The target is a NifU-like domain-containing protein from Microbispora.

Target sequence: MTHDVAATGERIERLIAELTGEGARARAEELVREIVGLYGAGLERVMAIVTEAEVAGALRGLVEDPLVSGLLVLHDLHPLTTAERVRAALDGHPHGHGAELLSVEGGVVRLRLEGACGCPSSRKTVTESIERAIARVAPEVTRVDVESAVRDATPLLQIGRRPS

Starting nanobody, numbered sequentially along the chain: QVQLVESGGGMVQPGGSLRLSCAASGFTFRYYSMSWVRRAPGKGPEWVSTITIGGGKTSYADSVKGRFTISRDNAKNTLYLQMNSLKPEDTALYYCTADLFGTDPDDPEGFDYWGQGTQVTVSS

This is the structural model for those sequences.
Amino acid sequence: MTHDVAATGERIERLIAELTGEGARARAEELVREIVGLYGAGLERVMAIVTEAEVAGALRGLVEDPLVSGLLVLHDLHPLTTAERVRAALDGHPHGHGAELLSVEGGVVRLRLEGACGCPSSRKTVTESIERAIARVAPEVTRVDVESAVRDATPLLQIGRRPS
Amino acid sequence: QVQLVESGGGMVQPGGSLRLSCAASGFTFRYYSMSWVRRAPGKGPEWVSTITIGGGKTSYADSVKGRFTISRDNAKNTLYLQMNSLKPEDTALYYCTADLFGTDPDDPEGFDYWGQGTQVTVSS
């Protein structure tokens, strides 16, 4: 099996939950925190060395690797913000490059899709595809809310709106 | 929302000085190489200067070398350009730009983020 930060975390949680005996879970959680903390500190040093050396392509390669990028997110070391990673995922997606990113707060991304068809099943398929694209680069995102596709020129702020 | 907001432009006589500032928000400033690019009337964009993410390396176009100094303050998310000994040919709209890992100075339109520009006019 390939290593994946989320899958590994779930396996660790499962192993800890299976422990019995007084204080065993707490000791195991402390052990995990110490190991994760040591490797996080190491990763921080690697990032500092790479950025200071300014080696062409090295930082891009680190942030584009799925495992390394996931570790950078886990340790709060990723050079891009959640919003920046979401924007990049949208720009590279067939139906996301025209999307308006409304907000990124508390693991919730709010979007407005442009030019979406009115068919509910097509909209659901597009939304699920965008959610997968976002999840690959921003695993801290737990929900993607897509607002209604509003393509008319009538502003929602109701400035100068004319009744039809 | 990513924003780069330039200020400090204006009119100045030849030989004068100006200091441009660029306030950045919406991205992790310390990880971005920052540059100044200028656009003179009727001309395409011209790369002026770049400062690396660590701040330890700076580079300048030959036309401004020795007269301009680029700097950054990562604590204030601010990029600066000190312009001394200004000449009429320095007249241009000056843009603050950002790029995550650096971009070819010979292709200044390839930078990730751009400000709106601040006008510098050098005339007698």

Every structure here is a prediction, and every binding outcome is inferred from those models rather than measured.

## Candidate 1: positions 52 and 53

Leucine in place of Thr52 and proline in place of Ile53, both in the nanobody's CDR2, are predicted to be deleterious. In the starting design, which remains the reference, Thr52 hydrogen-bonds to target Glu54 and Ile53 rests against target Thr51. The mutant cannot be placed reliably, and neither mutation can be blamed alone.

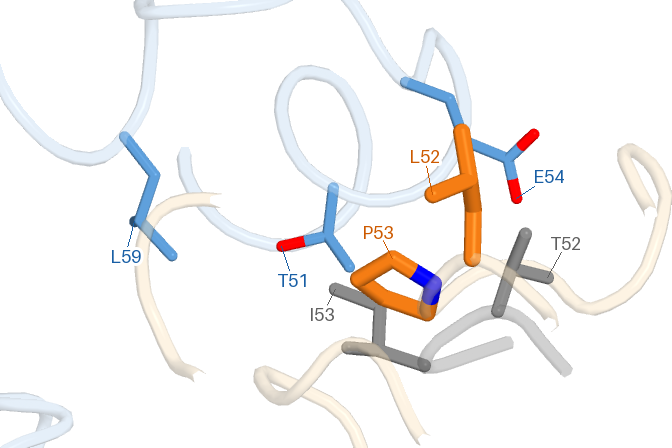
Leu52 and Pro53 near target Thr51, Glu54 and Leu59, with old side chains gray, new ones orange and target residues blue. Each close-up shows one of several predicted models, with close polar atoms joined by dashes; only those that persist from model to model count as bonds in the text.

## Candidate 2: position 28

With asparagine in place of Thr28 in CDR1, computed binding goes up. Threonine hydrogen-bonds to the backbone of target Pro79. Asparagine keeps that bond, lies against the proline and also bonds to the backbone of target His78, probably because its amide reaches farther along this loop. This becomes the reference.

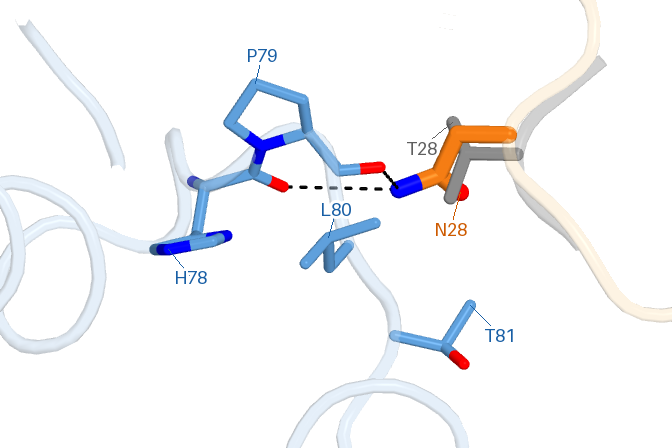
Asn28 beside target His78, Pro79, Leu80 and Thr81.

## Candidate 3: positions 57 and 101

Tyrosine in place of Lys57 and glutamate in place of Phe101 send computed binding sharply down. Lys57 only grazes target Glu54, whereas Phe101, in CDR3, covers Leu59, Arg60 and Val63 on a target helix. Losing that cover may matter, but there is no dependable pose to check.

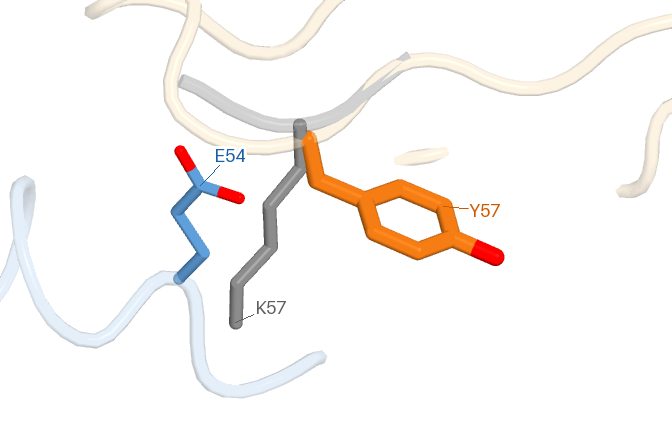
Tyr57 near target Glu54, overlaid on the reference pose.

## Candidate 4: positions 28, 31, 52 and 54

Threonine in place of Asn28, phenylalanine in place of Tyr31, isoleucine in place of Thr52 and phenylalanine in place of Gly54 are predicted to be strongly deleterious. No convincing pose emerges. The set removes the side chains bonding to target His78 and Glu54, a plausible cost, and adds bulk beside that glutamate.

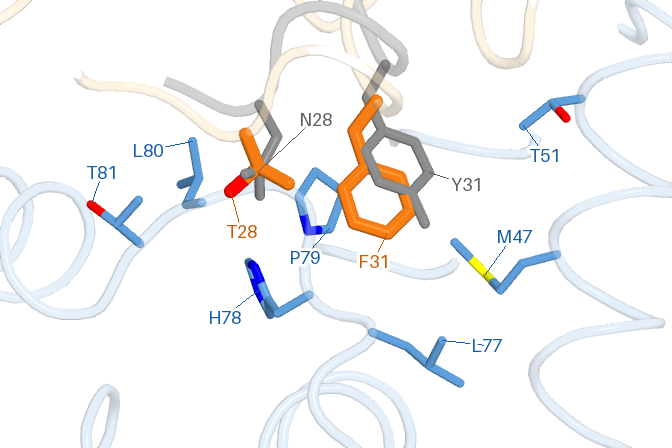
Phe31 and Thr28 near target Met47, Thr51 and Leu77 through Thr81.

## Candidate 5: positions 28 and 53

Computed binding goes down with glutamine in place of Asn28 and aspartate in place of Ile53. Gln28 keeps the hydrogen bond to target His78 but loses the one to Pro79. Asp53 trades packing against target Thr51 for a presumably repulsive approach to target Glu54. Elsewhere, the backbone of binder Gly56 gains a bond to that glutamate, and Phe101 leaves target Leu59.

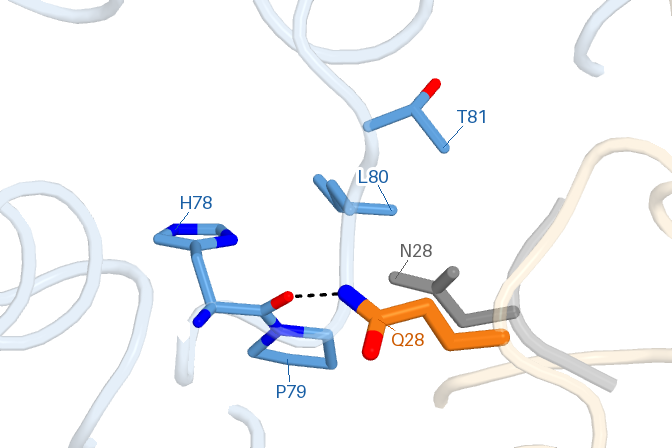
Gln28 beside target His78 through Thr81.

## Candidate 6: position 27

Valine in place of Phe27 is predicted to be neutral. Either CDR1 side chain merely brushes target Thr81 and Glu84, so the ring seems to add little to the interface. The reference keeps phenylalanine.

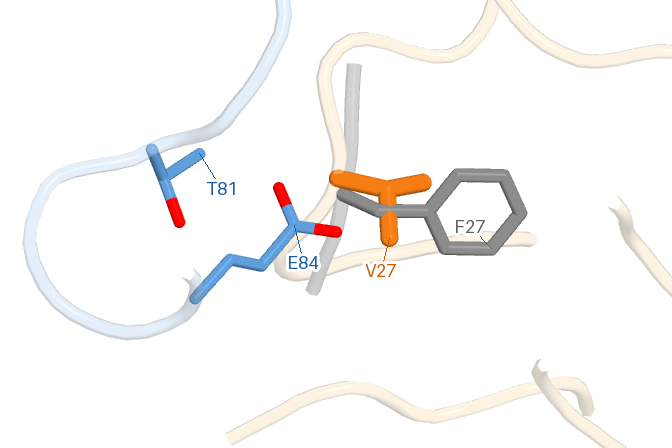
Val27 near target Thr81 and Glu84.

## Candidate 7: positions 31, 53, 100 and 113

This candidate has threonine in place of Tyr31, asparagine in place of Ile53, alanine in place of Leu100 and asparagine in place of Tyr113. Computed binding goes far down. The original side chains meet target Thr51, Leu59, Pro79 and Leu80, with Tyr113 hydrogen-bonding to target Glu84. Smaller or more polar replacements probably give up too much of this surface, though their placement is uncertain.

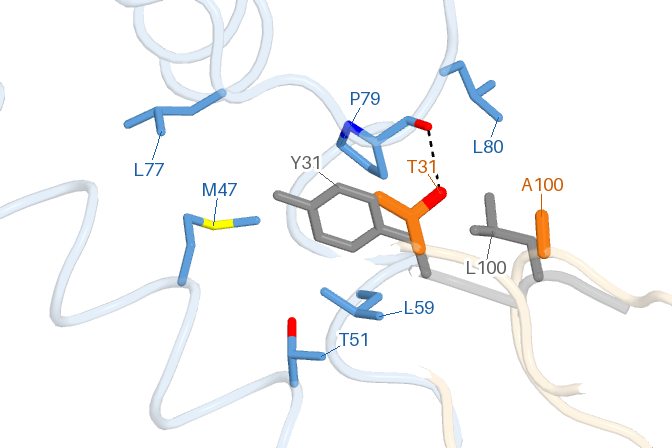
Thr31 and Ala100 near target Thr51, Leu59, Pro79 and Leu80.

## Candidate 8: positions 26, 31, 52 and 54

Serine in place of Gly26, phenylalanine in place of Tyr31, valine in place of Thr52 and histidine in place of Gly54 are together predicted to be deleterious. Phe31 retains target Pro79 but loses Thr51. Val52 still touches target Glu54 but has no hydroxyl to bond with it. Positions 26 and 54 stay peripheral, so those losses are the likelier cause, despite a new contact between Leu100 and target Pro79.

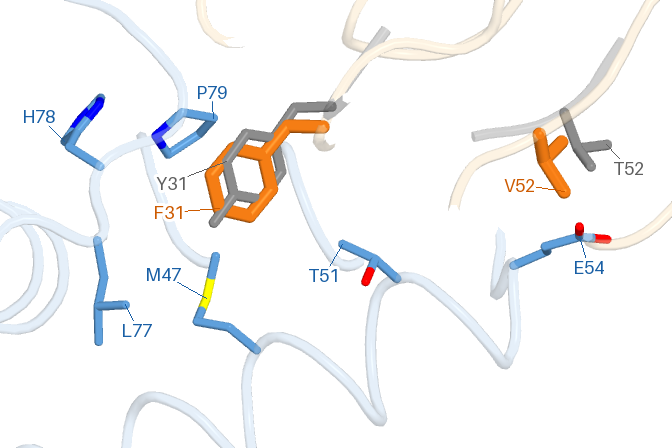
Phe31 and Val52 near target Thr51, Glu54 and Pro79.

## Candidate 9: positions 32, 57, 100 and 113

With tryptophan in place of Tyr32, histidine in place of Lys57, tryptophan in place of Leu100 and asparagine in place of Tyr113, computed binding goes steeply down. Both tyrosines that hydrogen-bond to target Glu84 are gone, and an indole at 100 may crowd target Leu59 and Leu80. Without a trustworthy pose, these explanations remain conjecture.

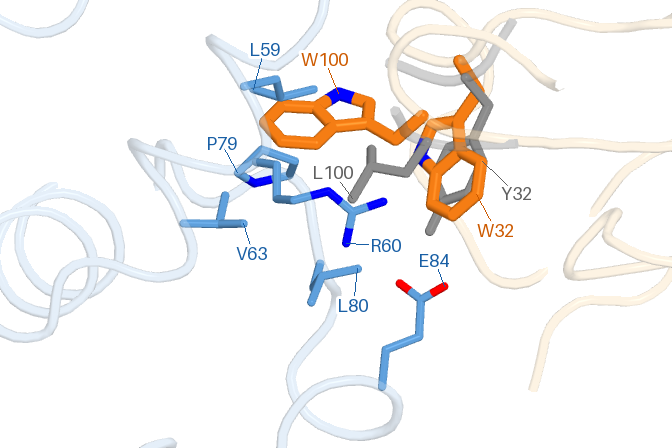
Trp32 and Trp100 overlaid on the reference pose, near target Leu59, Leu80 and Glu84.

## Candidate 10: positions 32, 52, 100 and 101

Phenylalanine in place of Tyr32, arginine in place of both Thr52 and Leu100, and tryptophan in place of Phe101 are predicted to be highly deleterious. The modelled complex is unreliable. The mutations remove hydroxyls that bond to target Glu84 and Glu54 and put a charge where Leu100 meets target leucines, any of which could hurt.

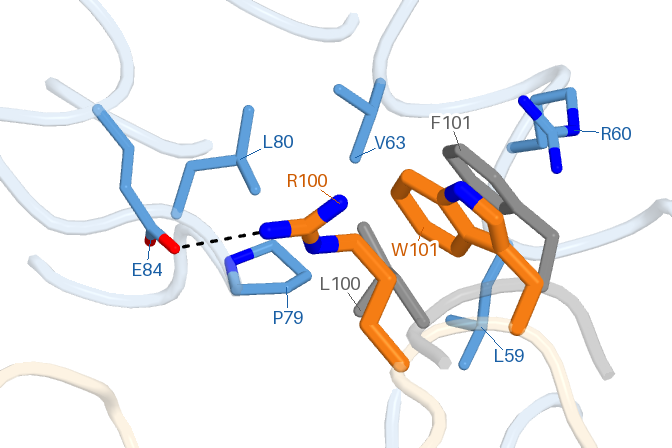
Arg100 and Trp101 near target Leu59, Arg60, Val63 and Leu80.

## Candidate 11: positions 101 and 110

Aspartate in place of Phe101 and lysine in place of Gly110, both in CDR3, are predicted to be beneficial. Asp101 gives up target Leu59 and Val63 for a salt bridge to target Arg60 and a main-chain hydrogen bond with target Gly57. Binder Asp112 also pairs with that arginine, and Leu100 settles against it while leaving target Leu80. Asn28 loses its bond to target His78.

Charge pairing plausibly drives the gain, but Lys110 may contribute despite making no persistent contact. Both mutations enter the reference.

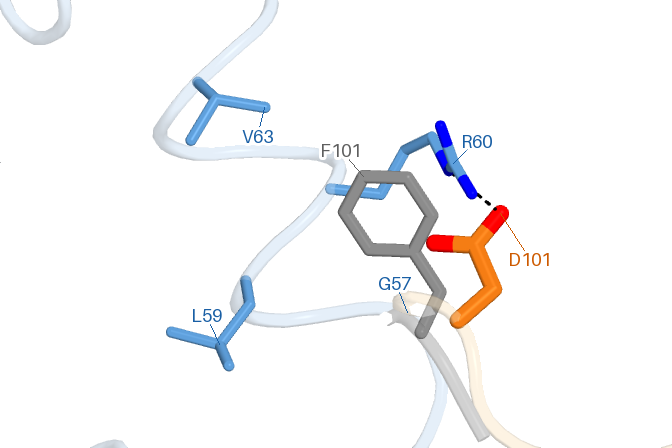
Asp101 beside target Gly57, Leu59, Arg60 and Val63.

## Candidate 12: positions 100 and 112

Computed binding goes down with aspartate in place of Leu100 and serine in place of Asp112. The nanobody adopts a different pose, in which Asp100 forms a salt bridge to target Arg60 and Ser112 makes no lasting contact. The new bridge apparently cannot repay the loss of the old one and of leucine's contact with target Leu59.

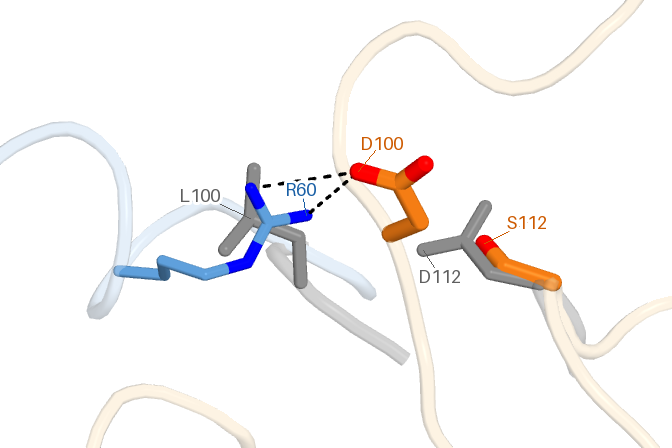
Asp100 and Ser112 with target Arg60, the old binder overlaid on the new pose.

## Candidate 13: position 31

Valine in place of Tyr31 is predicted to be severely deleterious. The tyrosine spans target Thr51, Leu59 and Pro79, and a short branched side chain probably cannot. No credible pose results, but this single mutation pins the cost on position 31.

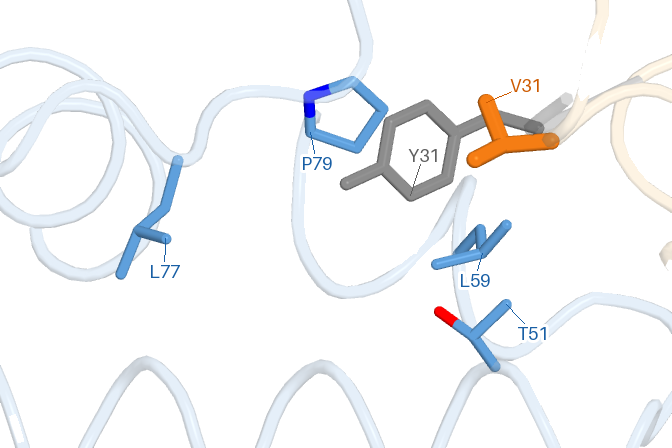
Val31 overlaid on the reference pose, near target Thr51, Leu59, Leu77 and Pro79.

## Candidate 14: positions 31 and 99

Asparagine in place of Tyr31 and isoleucine in place of Asp99 take computed binding far down. Asn31 touches target Leu59 and bonds to the backbone of Pro79, but lacks the ring's packing against target Thr51 and Pro79. Position 99 only skims target Arg60 either way. Binder Asn28 also stops packing against the proline, and Asp101 loses its salt bridge. New CDR3 contacts with target Ala56 and Ala58 seem insufficient compensation.

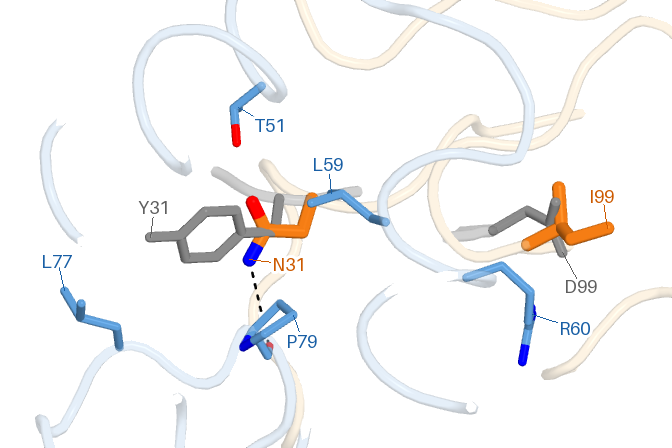
Asn31 and Ile99 near target Thr51, Leu59, Arg60 and Pro79.

## Candidate 15: positions 31 and 101

Pairing isoleucine in place of Tyr31 with asparagine in place of Asp101 is predicted to be strongly deleterious. The complex cannot be modelled with confidence. Losing the tyrosine probably hurts again, and a neutral amide cannot form the salt bridge to target Arg60.

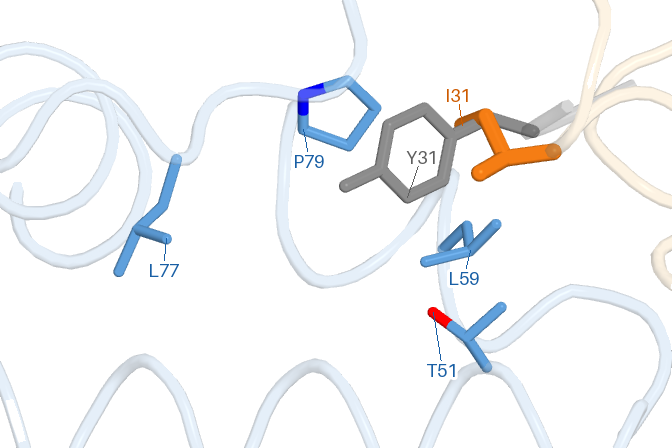
Ile31 overlaid on the reference pose, near target Thr51, Leu59, Leu77 and Pro79.

## Candidate 16: positions 26, 53, 101 and 108

With valine in place of Gly26, proline in place of Ile53, phenylalanine in place of Asp101 and isoleucine in place of Pro108, computed binding goes up. The pose shifts. Phe101 exchanges the salt bridge for renewed cover of target Leu59, Arg60 and Val63, while Pro53 nestles against target Thr51 and Glu54, which Ile53 only grazes. Val26 stays marginal, and Ile108 has no stable contact.

In CDR1, Asn28 regains target His78, Arg30 pairs with target Glu44 and Tyr31 reaches target Met47. Binder Thr52 and Gly54 lose hydrogen bonds to target Glu54, and Leu100 leaves target Arg60. No mutation earns sole credit, though proline at 53 is evidently tolerated here. This becomes the reference.

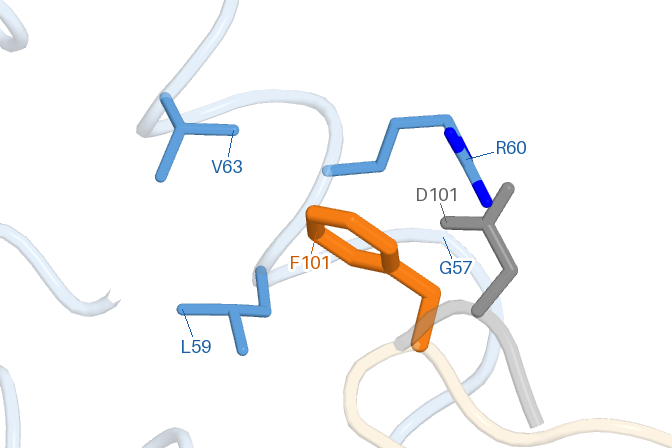
Phe101 beside target Gly57, Leu59, Arg60 and Val63.

## What the predictions favor

Candidate 16 is the best overall, with computed binding far above the start and a moderately confident interface. It differs from the start by Val26, Asn28, Pro53, Ile108 and Lys110.

Final sequence: QVQLVESGGGMVQPGGSLRLSCAASVFNFRYYSMSWVRRAPGKGPEWVSTITPGGGKTSYADSVKGRFTISRDNAKNTLYLQMNSLKPEDTALYYCTADLFGTDPDDIEKFDYWGQGTQVTVSS

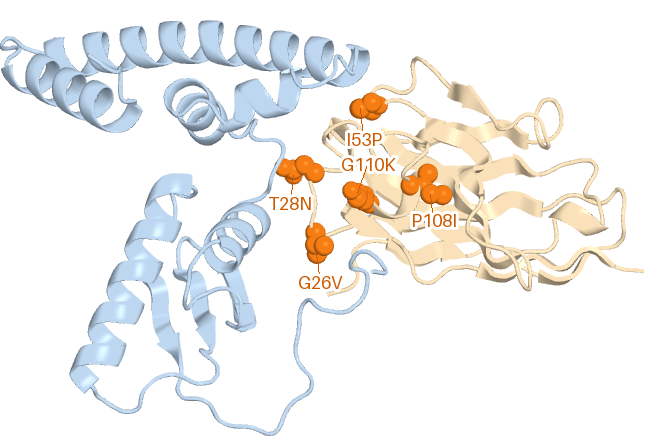
The final complex, with the target pale blue, the binder pale orange and side chains that differ from the start as orange spheres.

The clearest predicted preferences are in CDR1: asparagine at 28 to bond with the backbone of target His78 and Pro79, and tyrosine at 31 to cover target Met47, Thr51 and Pro79 while bonding to the backbone of Leu77.

Evidence elsewhere comes from combined mutations and modelled contacts. The target's acidic residues favor hydrogen-bond donors or positive charge: binder Tyr32 and Tyr113 for Glu84, binder Ser33 for Glu54, binder Thr52 for Glu52, and binder Arg30 for Glu44. In CDR3, leucine at 100 suits target Leu59, Pro79 and Leu80. Depending on context, position 101 can meet target Arg60 with either a phenylalanine ring or an aspartate salt bridge.

The predictions argue against smaller side chains at 31, removing the hydroxyls at 32, 52 and 113, replacing Leu100 with something tiny, bulky or charged, and putting an acid at 53 next to target Glu54.